# Shaping a minibinder for a Spirosoma response regulator

This site poses a mixed chemical problem. Leucines and a tyrosine lie exposed on strands, bordered by loops that carry positive charges, polar side chains and open backbone groups. A binder has to cover the greasy part while accommodating its polar rim.

The target is a response regulator receiver protein from Spirosoma, possibly a single domain of it: MRTQLNLTLPIQIPGYRHIQDAQSIRRLQGSGNYTLIYLRELDKPLLVSKSLIYFAEQLPDFIRVSKSSLINPTDIVKVIRWDARKMEIELSDGTTLPVARRRSAELLAVLQKQEDRRSLPQRGPAWTIQLAPSQLIRPYK

The starting design is a 64-residue minibinder: MSKREKEALEFLKIMIESNKIQIRLFLKETGGKPSAEEIAEFLEEMADSLKDNIKHYEEILKKQ

The two are predicted to dock like this:
Amino acid sequence: MRTQLNLTLPIQIPGYRHIQDAQSIRRLQGSGNYTLIYLRELDKPLLVSKSLIYFAEQLPDFIRVSKSSLINPTDIVKVIRWDARKMEIELSDGTTLPVARRRSAELLAVLQKQEDRRSLPQRGPAWTIQLAPSQLIRPYK
Amino acid sequence: MSKREKEALEFLKIMIESNKIQIRLFLKETGGKPSAEEIAEFLEEMADSLKDNIKHYEEILKKQ
């Protein structure tokens, strides 16, 4: 039984024992009692019969942008605020996802730290920020 | 086709592709030469997964 831990704990994905590197995951999409896991190297998601909460507990560095979406922040390429109530993110594969209003401030704080930026647009009801993908997102296996 | 029926069909397509990935990863893990015991355990895992996925499919059709 291996008990040695690395700096990033292995993720436990039932049915997919070879996938232990959390940074191979772009995002997770929950739907009730199952989760779709989108990997960087695959066009199709893995289907796992565990709720999103099961994975969220293992992925403290991922951002919950809604009840159903847990995102690797290094996969976010764009943040779009359409108005005071509506914000979306765009991921490296072109997917757009809504950000729950109560989670917007947390998302922006995480992205500021990731980009080493002090502030994001502060005025106006609508804006767009283009972010570069992190090179750390490349490693997997 | 109803919205729920379209969603359930999409779920089945996702399930099929996920099962293919699971098979490929099993073969990679075992170096293409799994023992009979490894094959049996894998097939049991696949059958258990199918039971769960049937429930997910049924739940999608019954929602709303």

The binder's first helix lies across the target's Y34, L36, L46 and L47, and its second helix reaches the target's R17 and S49. All structures and effects on binding described here come from a prediction model, not from laboratory tests. Each variant is built from, and compared with, the best design so far.

## E to M at position 17

What happens when methionine replaces this glutamate in the first helix?

Predicted affinity decreases. M17 rests against the target's K44 as E17 does, but offers the lysine no opposite charge, which may explain the loss. Elsewhere, the binder's H56 loses its hydrogen bond to the target's S49.

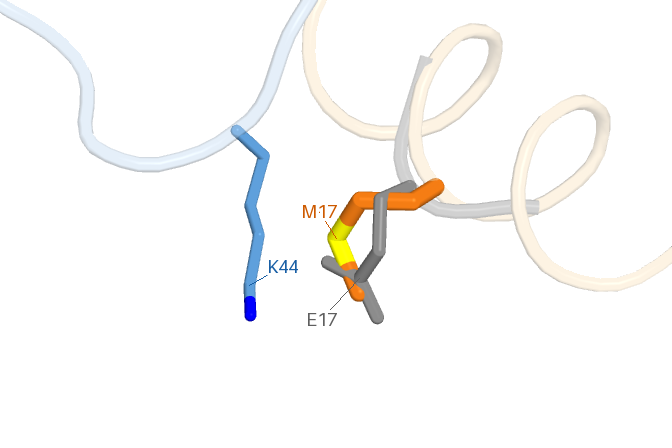
Position 17, E to M, beside the target's K44, with the old side chain gray, the new one orange and target residues blue. The close-ups each come from a single predicted structure, whose polar contacts are dashed; the description keeps to bonds found in a majority of the models.

## E to D at position 17

How does a shorter acid fare in the same place?

Predicted affinity is about unchanged. D17 adds a salt bridge to the target's K44, while the binder's E45 loses one to the target's R17, so gain and loss may cancel. The starting design stays.

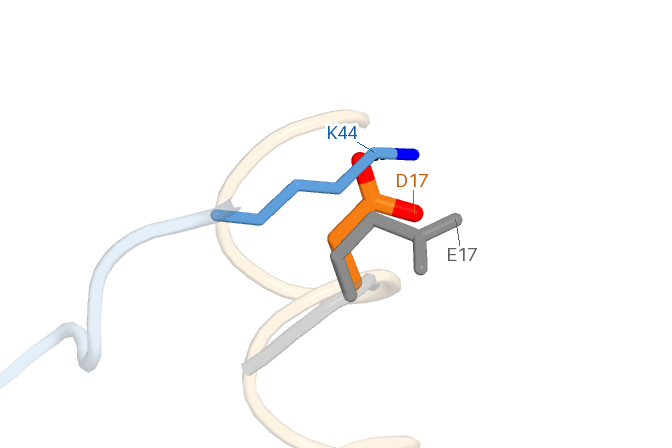
Position 17, E to D, beside the target's K44.

## M to F at position 46

What does an aromatic ring do here in the second helix?

The calculation favors it, and F46 is carried forward. Neither side chain touches the target steadily, so contacts do not explain the gain. The ring may improve packing within the binder.

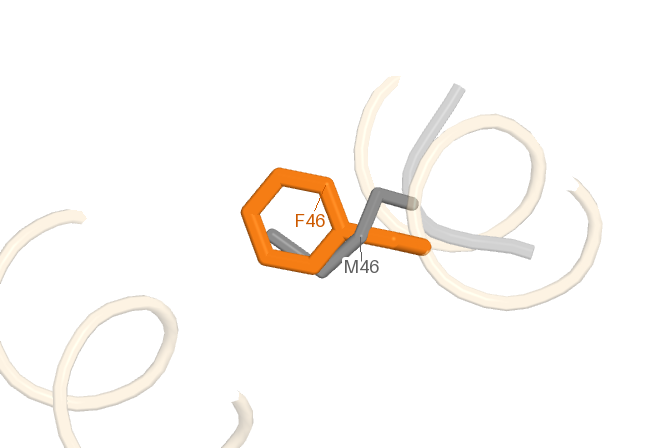
Position 46, M to F, with no target residue close enough to draw.

## E to D at positions 17 and 45

What follows from shortening an acid on each helix?

This variant is disfavored by the calculation. D17 forms a salt bridge with the target's K44. At position 45, a glutamate that only grazes the target's G15 gives way to an aspartate paired with R17. However, the binder's I14 leaves the target's L36, and the new charge pairs may not make up for that hydrophobic contact.

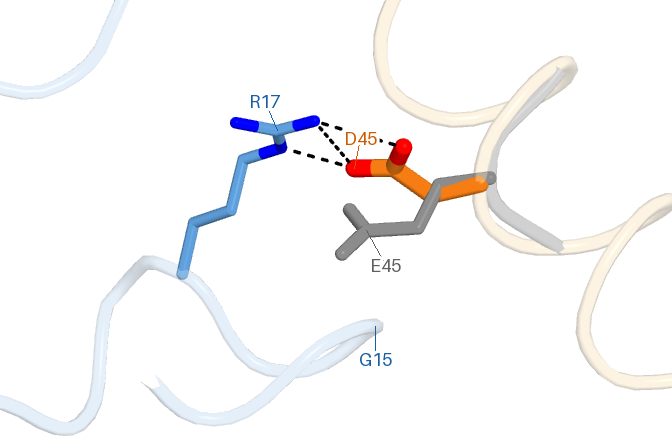
Position 45, E to D, near the target's G15 and R17, with the old binder laid onto the new pose.

## I to R at position 14, N to H at position 53

How does the design respond to two larger polar side chains?

Its predicted affinity decreases. R14 keeps the isoleucine's contact with the target's L36 and reaches Y34, while H53, in the second helix, adds a hydrogen bond to the backbone of the target's L47. Meanwhile, the binder's S18 and I21 lose contact with the target's L46 and L42, respectively. Placing a charge on a greasy surface may be costly, but either swap could be responsible.

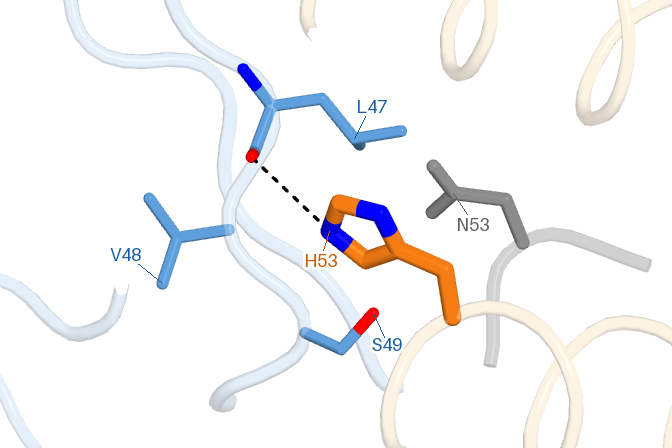
Position 53, N to H, near the target's L47, V48 and S49.

## E to A at position 17, E to D at position 59

What comes of trimming these two glutamates?

The calculation disfavors the pair. A17 is uncharged and hardly reaches the target's K44, and D59 gives up the glutamate's faint contact with the target's N33. The result fits a preference for an acid at position 17, though the swaps cannot be separated.

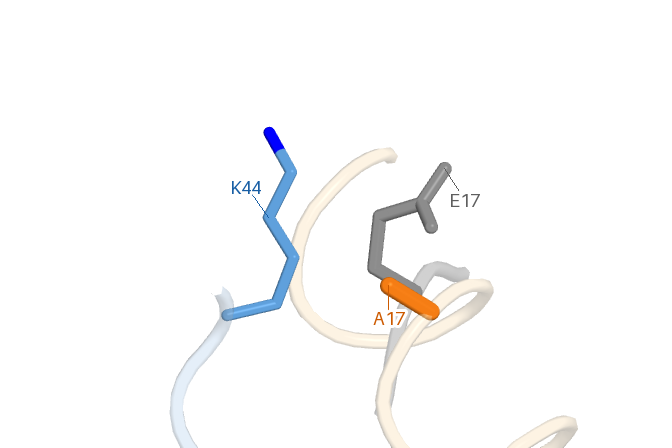
Position 17, E to A, beside the target's K44.

## N to M at position 53, H to D at position 56

What do these neighboring swaps in the second helix do?

Predicted affinity stays about level, and neither is kept. M53 lies against the target's L47 as the asparagine does. D56 loses the histidine's contact with the target's N33 but still touches Y34 and hydrogen-bonds to S49, so much of the local arrangement survives.

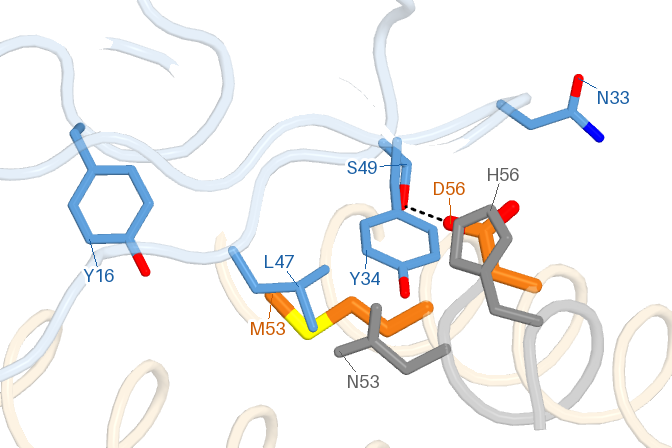
Position 53, N to M, and position 56, H to D, near the target's Y16, N33, Y34, L47 and S49.

## E to Q at position 17, L to V at position 25

How do two conservative swaps in the first helix fare?

Predicted affinity decreases sharply. The model cannot place this binder reliably, so the new contacts are unknown. Glutamine removes the charge beside the target's K44, and valine shortens a side chain that rests on the target's I19. Either could matter, and valine also suits helices less well than leucine.

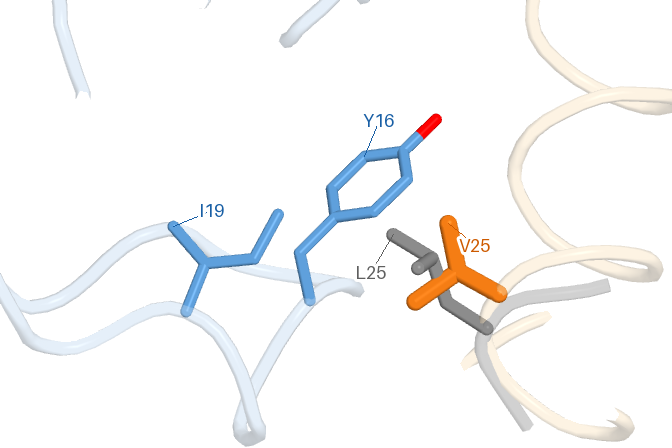
Position 25, L to V, near the target's Y16 and I19.

## F to N at position 11, E to H at position 29

What happens with a swap toward each end of the first helix?

The variant is strongly disfavored by the calculation. F11 covers the target's Y34 and L47, whereas the small, polar N11 only brushes L47. H29 adds a hydrogen bond to the target's H18, but the binder's S18 loses a hydrogen bond to the target's Y16 and its packing against L47. Lost hydrophobic cover is a plausible, though not isolated, cause.

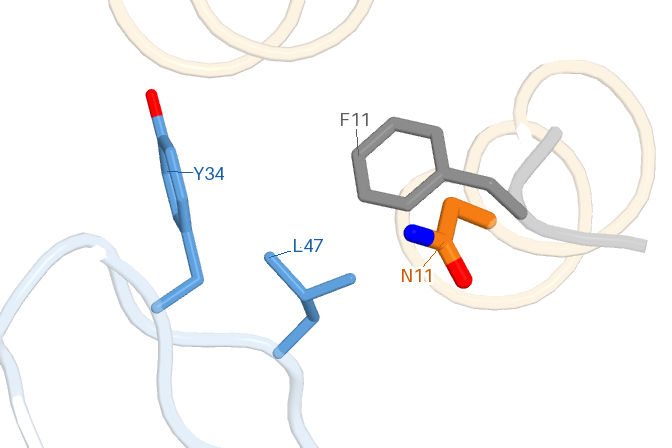
Position 11, F to N, near the target's Y34 and L47.

## E to D at position 45

What does this swap do by itself?

It brings a large decrease in predicted affinity. D45 again forms a salt bridge with the target's R17, and the binder's I14 again parts from the target's L36. The repeat suggests that the shorter acid reaches its partner by shifting the binder, at the expense of packing elsewhere.

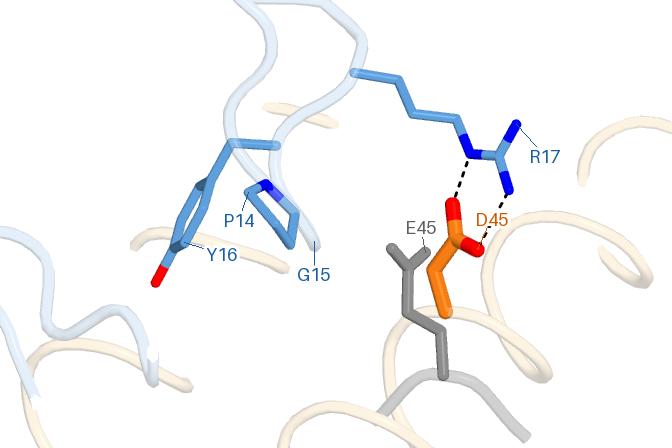
Position 45, E to D, near the target's P14, G15, Y16 and R17.

## E to A at position 29, D to Q at position 52

How does removing an acid from each helix turn out?

Predicted affinity increases, and both swaps are carried forward. A29 still touches the target's H18, and Q52 still touches the target's S49, so the contacts offer no explanation. Both new residues form helices more readily than those they replace, which may help, but neither can be credited alone.

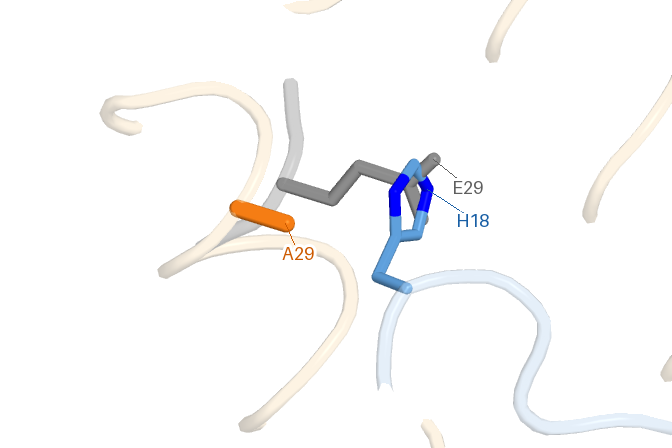
Position 29, E to A, beside the target's H18.

## K to I at position 28, H to F at position 56

What is the effect of two more hydrophobic side chains?

The calculation strongly disfavors them. Position 28 has no steady target contact with either residue. F56 lies against the target's N33, Y34 and S49 as histidine does, but its ring cannot hydrogen-bond to S49. That suggests a need for a polar group here, although I28 may share the blame.

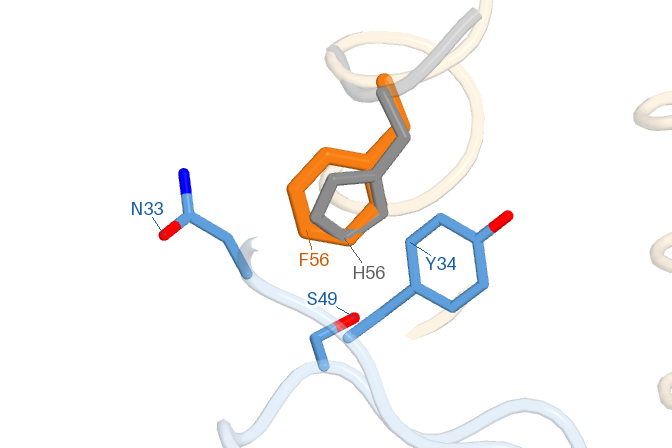
Position 56, H to F, near the target's N33, Y34 and S49.

## A to T at position 29

What does a slightly larger residue do here?

Predicted affinity falls steeply. A29 sits against the target's H18, which T29 scarcely touches. Size alone is an unlikely reason, since the larger glutamate also makes that contact. Threonine branches close to the backbone and may disturb the end of the helix.

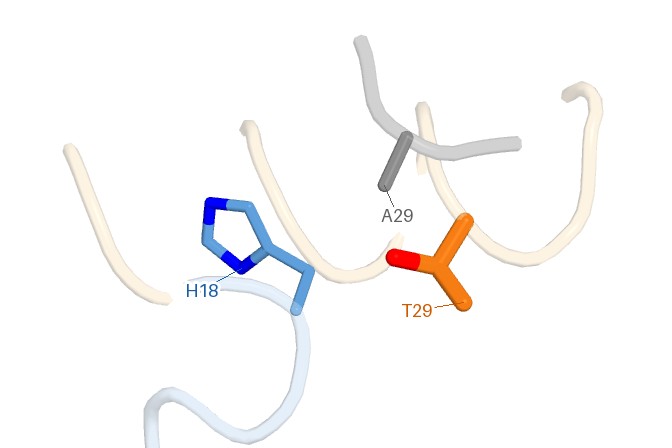
Position 29, A to T, beside the target's H18.

## F to L at position 11, M to F at position 15

What if the aromatic ring moves one turn along the first helix?

This arrangement is heavily disfavored by the calculation. L11 still touches the target's Y34 and L47, but F15 largely loses the methionine's contact with L47. Both positions remain hydrophobic, so shape probably matters: leucine covers less area than a ring, and phenylalanine is less flexible than methionine.

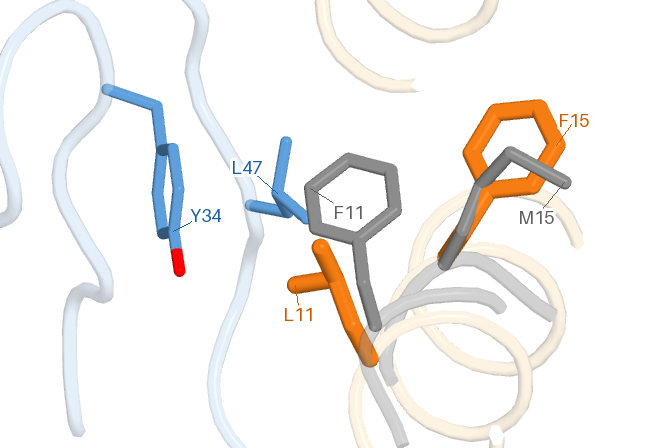
Position 11, F to L, and position 15, M to F, near the target's Y34 and L47.

## E to D at position 17, H to D at position 56

How do these two aspartates behave together?

Predicted affinity increases, and both are kept. D17 adds a salt bridge to the target's K44. D56 no longer touches the target's N33 but retains the contact with Y34 and the hydrogen bond to S49, while the binder's Q52 and N53 gain backbone hydrogen bonds to S49. Each swap appeared earlier in a variant with no clear effect, so the gain may depend on the pairing or on the swaps kept since.

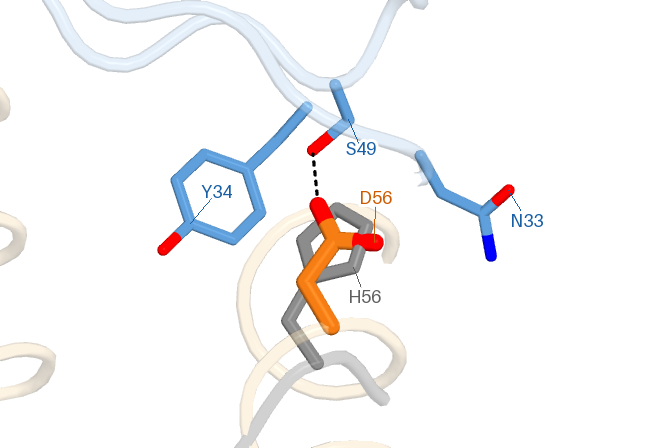
Position 56, H to D, near the target's N33, Y34 and S49.

## M to L at position 15, S to G at position 18

What results from these swaps in the middle of the first helix?

Predicted affinity drops a long way, and no reliable placement emerges. In the best design so far, M15 rests on the target's L47, while S18 hydrogen-bonds to the target's Y16 and the backbone of L47. Glycine removes the serine's hydroxyl and loosens helices, making it a likely cause, though leucine may contribute.

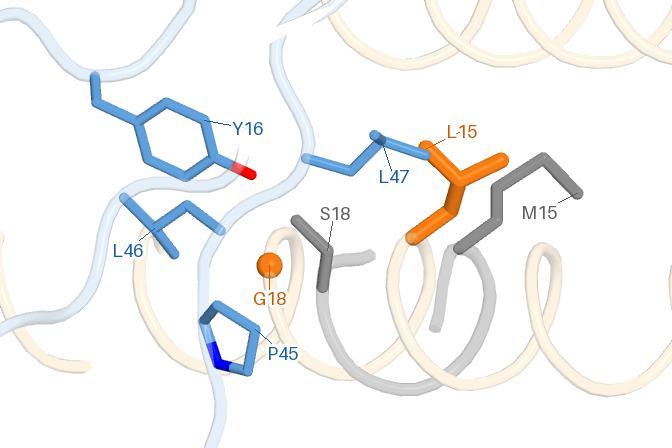
Position 15, M to L, and position 18, S to G, near the target's Y16, P45, L46 and L47.

## The resulting design

The best design overall carries D17, A29, F46, Q52 and D56: MSKREKEALEFLKIMIDSNKIQIRLFLKATGGKPSAEEIAEFLEEFADSLKQNIKDYEEILKKQ

The calculation favors it strongly over the start and models its interface with confidence.

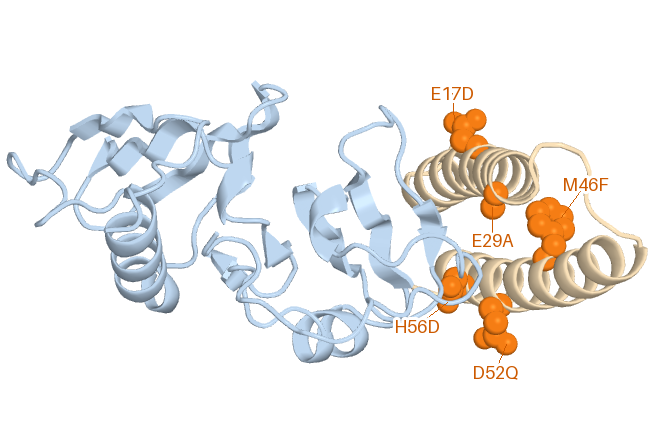
The final complex, with the target pale blue, the binder pale orange and side chains that differ from the start as orange spheres.

## What this target wants

The predictions favor a hydrophobic first helix face, with F11 over the target's Y34 and L47, I14 on L36, M15 on L47, I21 on L42 and L46, and L25 on Y16 and I19. Within that face, the binder's small, polar S18 and its Q22 supply hydrogen bonds. Support for these residues comes from their contacts and from paired swaps, not from single changes.

At the rim, the predictions favor an acid at binder position 17 beside the target's K44, glutamate at 45 near R17, alanine at 29 against H18, and polar residues at 52, 53 and 56 around S49. Phenylalanine at binder position 46 is favored without steady target contact.

They argue most clearly against aspartate at 45, threonine at 29 and methionine at 17, and more tentatively against glycine at 18, phenylalanine at 56 or reshaping the hydrophobic face. A new salt bridge is not expected to help when it comes at the cost of hydrophobic packing.